Substitutions in a nanobody designed against an oomycete C2 domain-containing protein

Target, a C2 domain-containing protein from Oomycota: MFAVHVTLVKAVDLPSADFNGKSDPYVVFKLGNTTHKSSMIPANLNPEWDPEETFAFISDEPKSAVLDVQVFDHDRISKDDKIGFCNVPLAAFLDKPESEVLMYELELPGAFAKQKRKSAIMLEIKLEKED

Starting nanobody (the binder): EVQLLESGGGEVQPGGSLRLSCAASGFTFSRYAMSWYRQAPGKQREWVSTILSDGTAYYAESVKGRFTISRDNAKNTLYLQMSSLRAEDTAVYYCAKTFISREGGGLPGFEIDYWGQGTLVTVKP

A model of the two together, with the target as the first chain:
Amino acid sequence: MFAVHVTLVKAVDLPSADFNGKSDPYVVFKLGNTTHKSSMIPANLNPEWDPEETFAFISDEPKSAVLDVQVFDHDRISKDDKIGFCNVPLAAFLDKPESEVLMYELELPGAFAKQKRKSAIMLEIKLEKED
Amino acid sequence: EVQLLESGGGEVQPGGSLRLSCAASGFTFSRYAMSWYRQAPGKQREWVSTILSDGTAYYAESVKGRFTISRDNAKNTLYLQMSSLRAEDTAVYYCAKTFISREGGGLPGFEIDYWGQGTLVTVKP
Repeated sequence: MFAVHVTLVKAVDLPSADFNGKSDPYVVFKLGNTTHKSSMIPANLNPEWDPEETFAFISDEPKSAVLDVQVFDHDRISKDDKIGFCNVPLAAFLDKPESEVLMYELELPGAFAKQKRKSAIMLEIKLEKED
Repeated sequence: EVQLLESGGGEVQPGGSLRLSCAASGFTFSRYAMSWYRQAPGKQREWVSTILSDGTAYYAESVKGRFTISRDNAKNTLYLQMSSLRAEDTAVYYCAKTFISREGGGLPGFEIDYWGQGTLVTVKP
């Protein structure tokens, strides 16, 4: 059994919603049956979470586990749009003596892909074995 | 607030050596990759070297074997040991707080978060 700590640092070059040229991003992390949601940062395509936000998960089999990362645009009037996503395999973190903030490229769904951005999210992921 | 302050630049004869330092503050130094870039007069800023938090180092081909990047995580300091210096090494050298992309094979991608102020290295003709 492993404790998984995901720290959200920032994202860059997020796609804009069509109408205002901006987005109000927040991030949803999912691992197995656990879901965590970050705070929303209004009107920012390069949001920085200050202080950084850390989310805890448990994984029994981190060698095959994959963290689901989804970035949404919050809209007060209509439902929120997914504006980016990636999947992060946890196996790479099993034997790391130190954690490090890494950049993960985001895939842009649907019409947002047409904006041709190189959107990315910066995360620190740390696995700790629990006995 | 992130601060990166380079020092150790100066004039040197061809074949000489210099050691650059970069004092970092305002972030947890050991959590980030760190890079050196340089910019010669009238040219674009170019990558020189990157060191990961675990000490793994990467070098541009033009400096490989002559330059050594290192870091001291306890002192929040990045170093560049330069030797066998040539006129083409004349530039302002910049320290950079770096994100490393976690992508498939080959050289990792780099994204620069913050730049230092730079220190001038001049190799006499």

The site comprises target strands and loops around residues 98–105, together with Lys10, Glu52, Met122 and Glu124. It mixes hydrophobic side chains with charged, mostly acidic ones, and the binder meets it with all three of its binding loops, CDR1, CDR2 and CDR3. Numbering runs sequentially along each chain and follows no antibody scheme. Nothing here is measured; every structure and outcome is predicted. Each mutant is made from, and compared with, the template, meaning the best design up to that point.

The Arg102→Leu mutant, altered in CDR3, shows improved predicted binding. Arginine packs against target Leu102 and Tyr104 and makes a backbone hydrogen bond with target Met103, but its positive charge lies near target Lys96. Leucine only grazes target Leu102, while binder Ser53 gains a backbone hydrogen bond to target Glu100. Relief of charge repulsion plausibly outweighs the lost contacts. This mutant becomes the template.

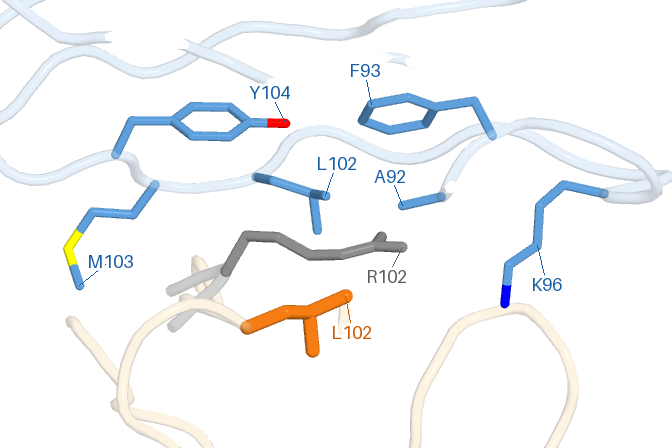
Arg102→Leu near target Lys96, Leu102 and Tyr104, with the old side chain gray, the new one orange and target residues blue. Dashes in these pictures mark polar contacts in a single prediction; the text counts only contacts that most of the models share.

Ser101→Leu/Glu111→Ile in CDR3 is predicted to disfavor binding strongly. Both original residues rest against target Met103, and the mutant cannot be placed reliably on the target. Hydrophobic side chains might seem suited to a methionine neighbor, but their shape or the loss of polar groups may unsettle the loop. Neither substitution can be blamed individually, and the template stands.

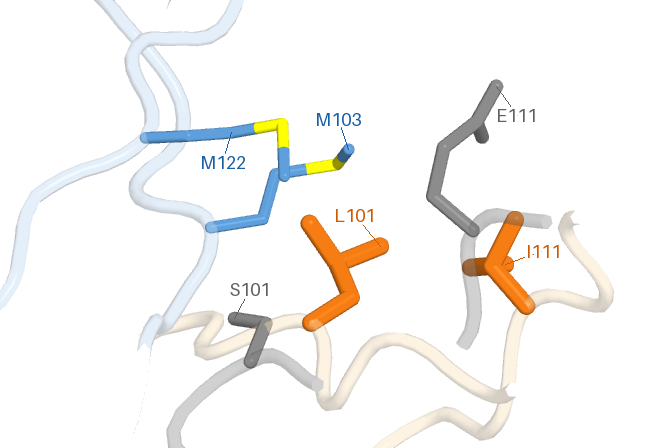
Ser101→Leu/Glu111→Ile beside target Met103 and Met122.

Against the template, the Ile100→Gly mutant ranks far lower for predicted binding. Binder Ile100 lies against target Leu102 and pairs its backbone with that of target Met103; with glycine, no dependable bound arrangement emerges. Glycine removes the hydrophobic side chain and frees the backbone, which probably undermines both interactions. Isoleucine is retained.

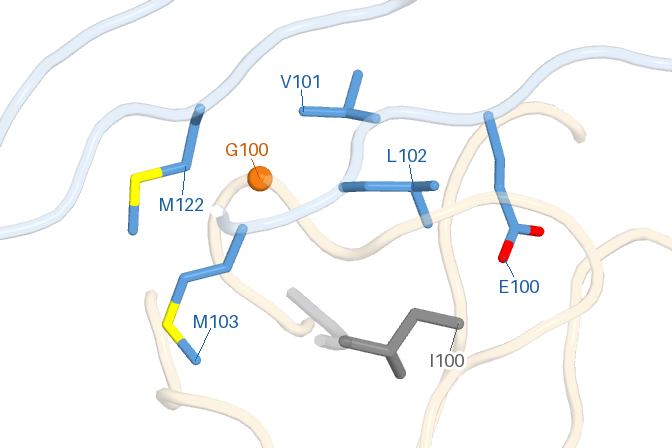
Ile100→Gly, overlaid on the template's pose, with target Val101, Leu102 and Met103.

Modelled binding is severely impaired in the Glu103→Tyr mutant, which is set aside. In the template this CDR3 glutamate merely brushes target Tyr104, yet the mutant has no well-defined position on the target. So small a contact does not explain the loss, though the aromatic ring may be hard to accommodate.

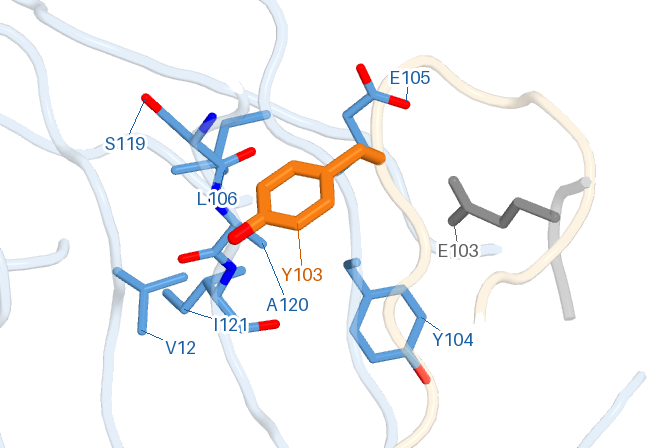
Glu103→Tyr, overlaid on the template's pose, with target Tyr104, Glu105 and Leu106.

Asp113→Glu, near the end of CDR3, disfavors binding in the prediction. Either acid forms a salt bridge with target Lys10, but glutamate, longer by a methylene group, also comes close to target Glu48. The extra reach appears to add repulsion while preserving the same attraction, and aspartate stays.

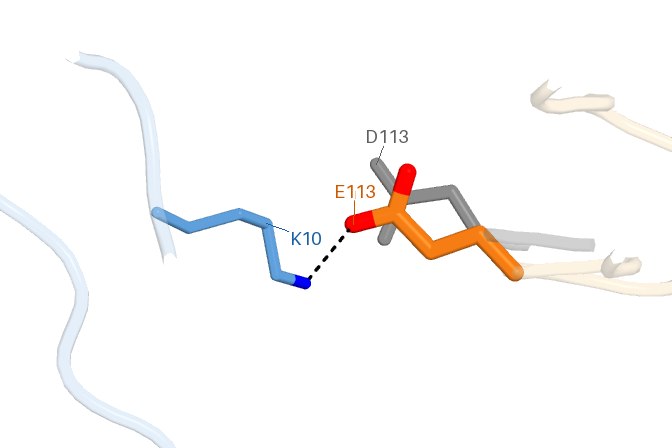
Asp113→Glu with target Lys10.

Compared with the template, the CDR1 mutant Arg31→Glu ranks much lower for computed binding. Arginine forms salt bridges with target Glu52 and Glu124, and engages target Val101 through packing and a backbone hydrogen bond. The mutant yields no trustworthy complex, probably because charge reversal sets an acid against an acidic patch. The template is unchanged.

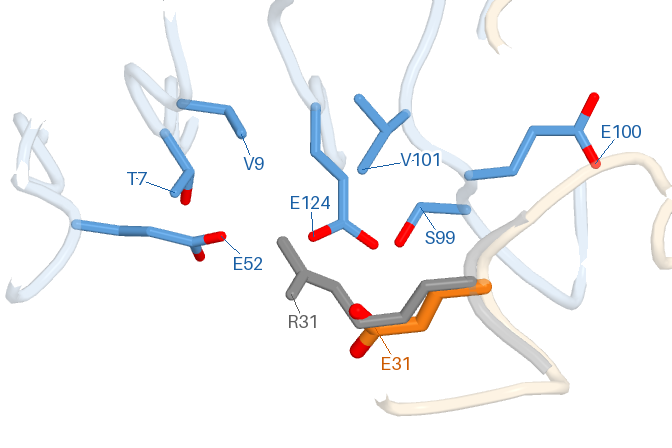
Arg31→Glu, superimposed on the template's pose, with target Glu52, Val101 and Glu124.

Predicted binding is greatly improved in the Pro108→Ser mutant. Neither residue at this CDR3 position holds a persistent contact with the target, but binder Ser101 gains a hydrogen bond to the backbone of target Met103. The effect is presumably indirect: proline restricts backbone geometry, and its removal may let the loop settle more favorably. The mutant becomes the template, now carrying Leu102 and Ser108.

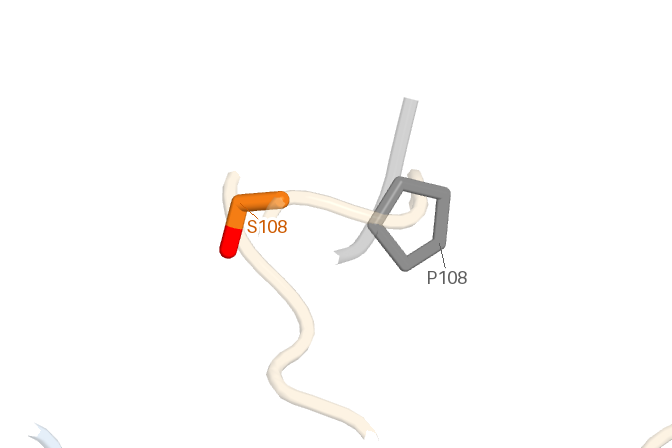
Pro108→Ser, with no target residue near enough to be drawn.

Ser101→Met in CDR3 is computed to disfavor binding heavily. Methionine trades the serine's hydrogen bond for packing against target Met103 and Glu105, and its neighbors rearrange. Binder Phe99 exchanges target Val101 for Met103, and binder Glu111 loses target Met122. Binder Leu102 gains contact with target Tyr104 and a backbone hydrogen bond with target Met103. The long side chain seems to displace the loop at a cost that the new contacts do not repay, and it is not carried forward.

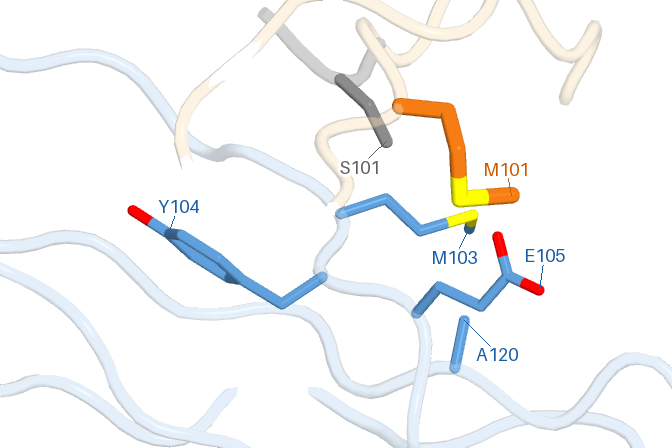
Ser101→Met beside target Met103, Tyr104 and Glu105.

Relative to the template, the Gly109→Ile mutant ranks lower for predicted binding. This CDR3 glycine lightly touches target Met103, whereas isoleucine makes no lasting contact. Binder Phe99 and Phe110 gain packing against target Met103, as does binder Glu103 against target Tyr104. However, binder Glu111 leaves target Met122, and the salt bridge from binder Asp113 to target Lys10 disappears. A branched residue may prevent a loop shape that glycine permits. Glycine is kept.

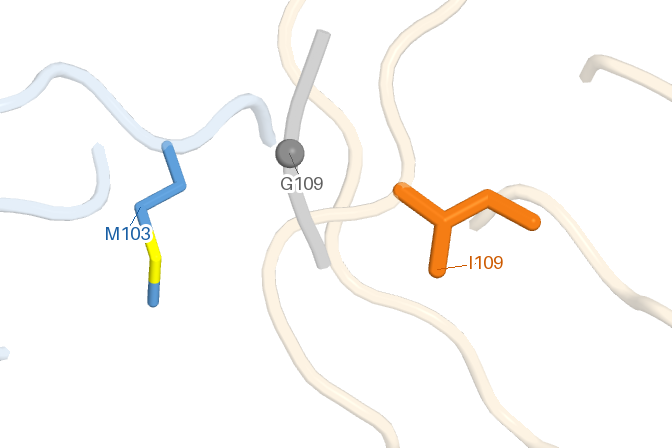
Gly109→Ile with target Met103.

Computed binding is essentially unchanged in the Glu103→Ser mutant. Binder Glu103 has no consistent target contact in the current template, and serine makes none either. The negative charge therefore seems dispensable in this background, and the template remains as it is.

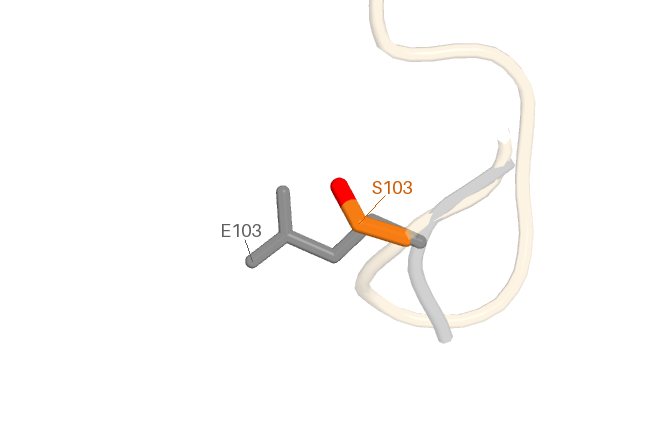
Glu103→Ser, with no target residue within drawing range.

Arg31→His in CDR1 is expected to disfavor binding sharply. No reliable complex is obtained in place of the one where arginine meets target Glu52, Glu124 and Val101. Histidine is shorter and mostly uncharged at neutral pH. Taken with the glutamate mutant, this suggests that avoiding repulsion is insufficient and that the acidic patch calls for a long, positive side chain. Arginine remains.

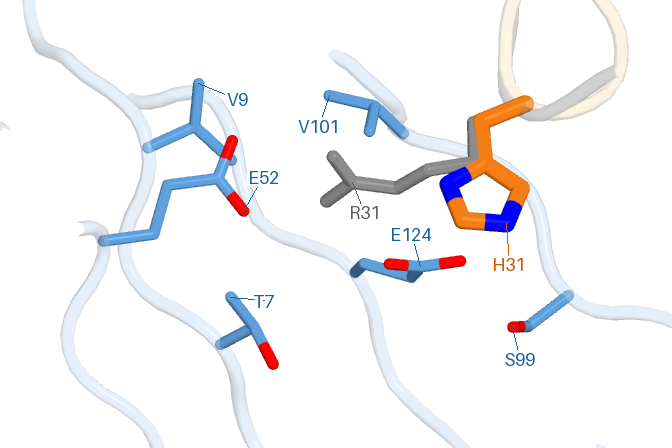
Arg31→His, superimposed on the template's pose, with target Glu52, Val101 and Glu124.

Benchmarked against the template, the CDR3 mutant Ser101→Asn/Phe110→Ile ranks higher for predicted binding. Asparagine packs against target Met103 in place of the serine's hydrogen bond, while binder residue 110 only skims that methionine before and after. Binder Glu103 now lies against target Tyr104 and hydrogen-bonds to the backbone of target Glu105. These added contacts may account for the gain, but the contributions of the substitutions cannot be separated. Both enter the template.

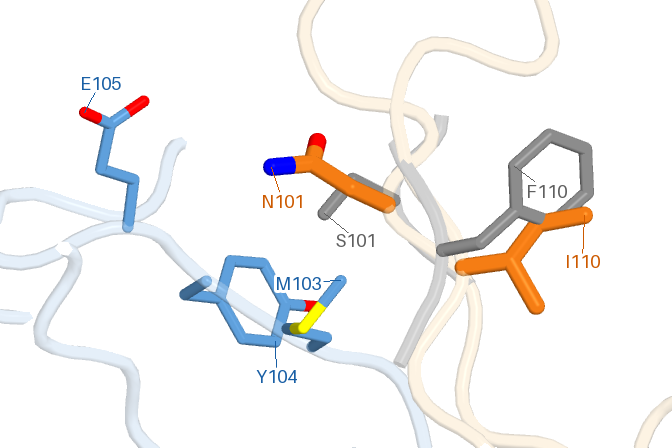
Ser101→Asn/Phe110→Ile with target Met103, Tyr104 and Glu105.

Modelled binding is greatly impaired in the Ile100→Asn/Glu103→Arg mutant. In the template, binder Ile100 engages target Leu102 and Met103, and binder Glu103 engages target Tyr104 and Glu105; the mutant's placement is uncertain. Loss of hydrophobic packing at position 100 would agree with the glycine result, but the bulky arginine could also contribute. Neither substitution is kept.

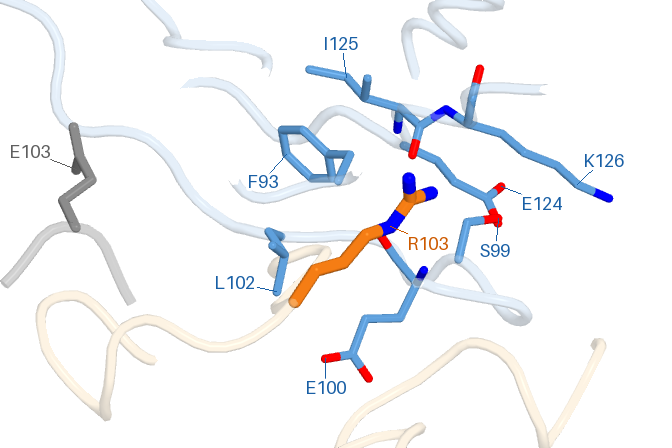
Glu103→Arg, overlaid on the template's pose, with target Phe93, Glu100, Leu102 and Glu124.

Glu103→Tyr, made this time in the template containing Asn101, Ser108 and Ile110, strongly disfavors predicted binding. Tyrosine packs against target Pro89 and Tyr104 but lacks the glutamate's hydrogen bond to the backbone of target Glu105. That loss is unlikely to be the whole cause, since tyrosine also fares badly in the earlier template without the bond. Given the earlier tolerance of serine, excess bulk is the more consistent inference. Glutamate stays.

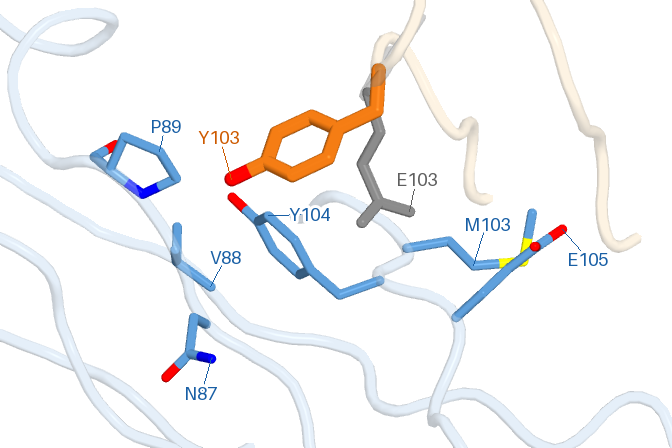
Glu103→Tyr beside target Pro89, Tyr104 and Glu105.

Set against the template, the CDR1 mutant Ala33→Leu ranks far lower for computed binding. Alanine makes only marginal contact with target Glu100, and leucine leaves the binder without a convincing bound position. There may be too little room for a larger side chain, either against the target or among the binder's own loops. Alanine is retained.

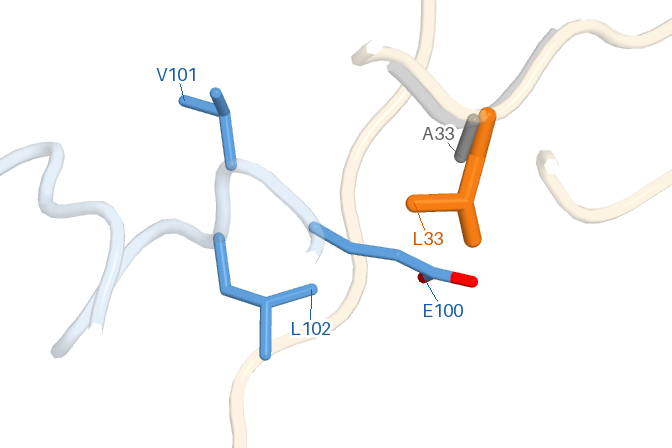
Ala33→Leu near target Glu100, Val101 and Leu102.

Predicted binding is impaired in the Phe99→Leu mutant. This CDR3 phenylalanine spans target Lys10, Val101 and Met122, whereas leucine reaches only Met122, and binder Glu111 loses its own contact with that methionine. The broad aromatic ring appears to cover this surface better than a smaller aliphatic group, and the template is kept.

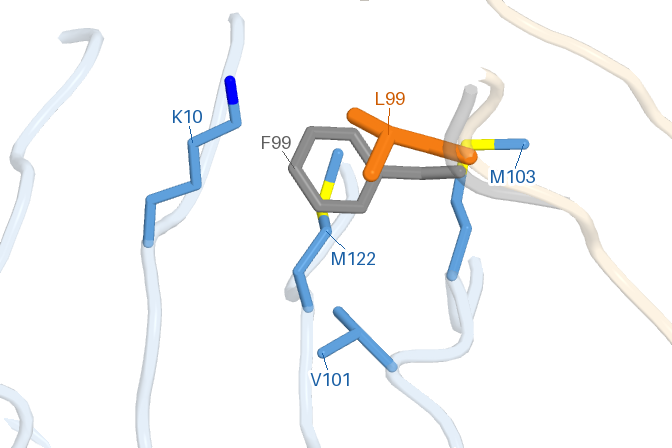
Phe99→Leu with target Lys10, Val101, Met103 and Met122.

The best design of the series carries Ser101→Asn/Arg102→Leu/Pro108→Ser/Phe110→Ile. It ranks far above the starting nanobody for predicted binding, and its interface is modelled with confidence.

Its sequence is: EVQLLESGGGEVQPGGSLRLSCAASGFTFSRYAMSWYRQAPGKQREWVSTILSDGTAYYAESVKGRFTISRDNAKNTLYLQMSSLRAEDTAVYYCAKTFINLEGGGLSGIEIDYWGQGTLVTVKP

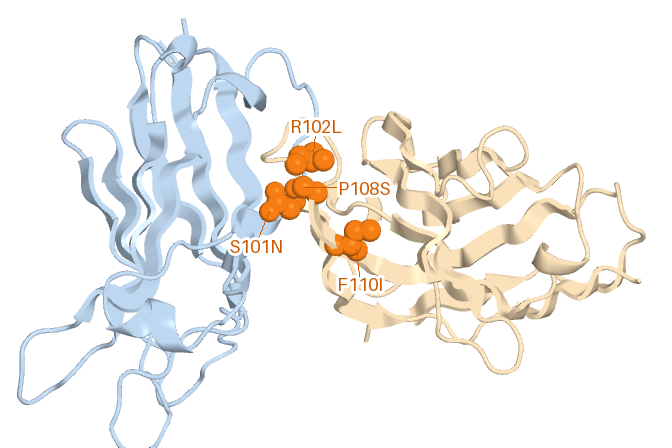
The whole final complex, with the target pale blue, the binder pale orange and the side chains that differ from the start as orange spheres.

Against this target, the predictions favor a hydrophobic center flanked by matched charges. An aromatic residue at binder position 99 covers target Lys10, Val101 and Met122, while a hydrophobic residue at 100 meets target Leu102 and pairs its backbone with target Met103. The long, positive binder Arg31 suits target Glu52 and Glu124, and the short binder Asp113 suits target Lys10. Binder Tyr32, Ser53 and Glu111 add supporting contacts, although none is varied alone.

Elsewhere in the binder, the predictions favor a small residue at 33, uncharged leucine over arginine at 102, and a compact polar residue at 101, with asparagine assessed only alongside Ile110. Glutamate at 103 can reach the target backbone, and Ser108 and Gly109 appear to matter through loop shape despite little direct contact. The features to avoid are loss of the charge at 31, smaller side chains at 99 or 100, bulky replacements at 33, 101, 103 or 109, proline at 108, and like charges near target Lys96 or Glu48.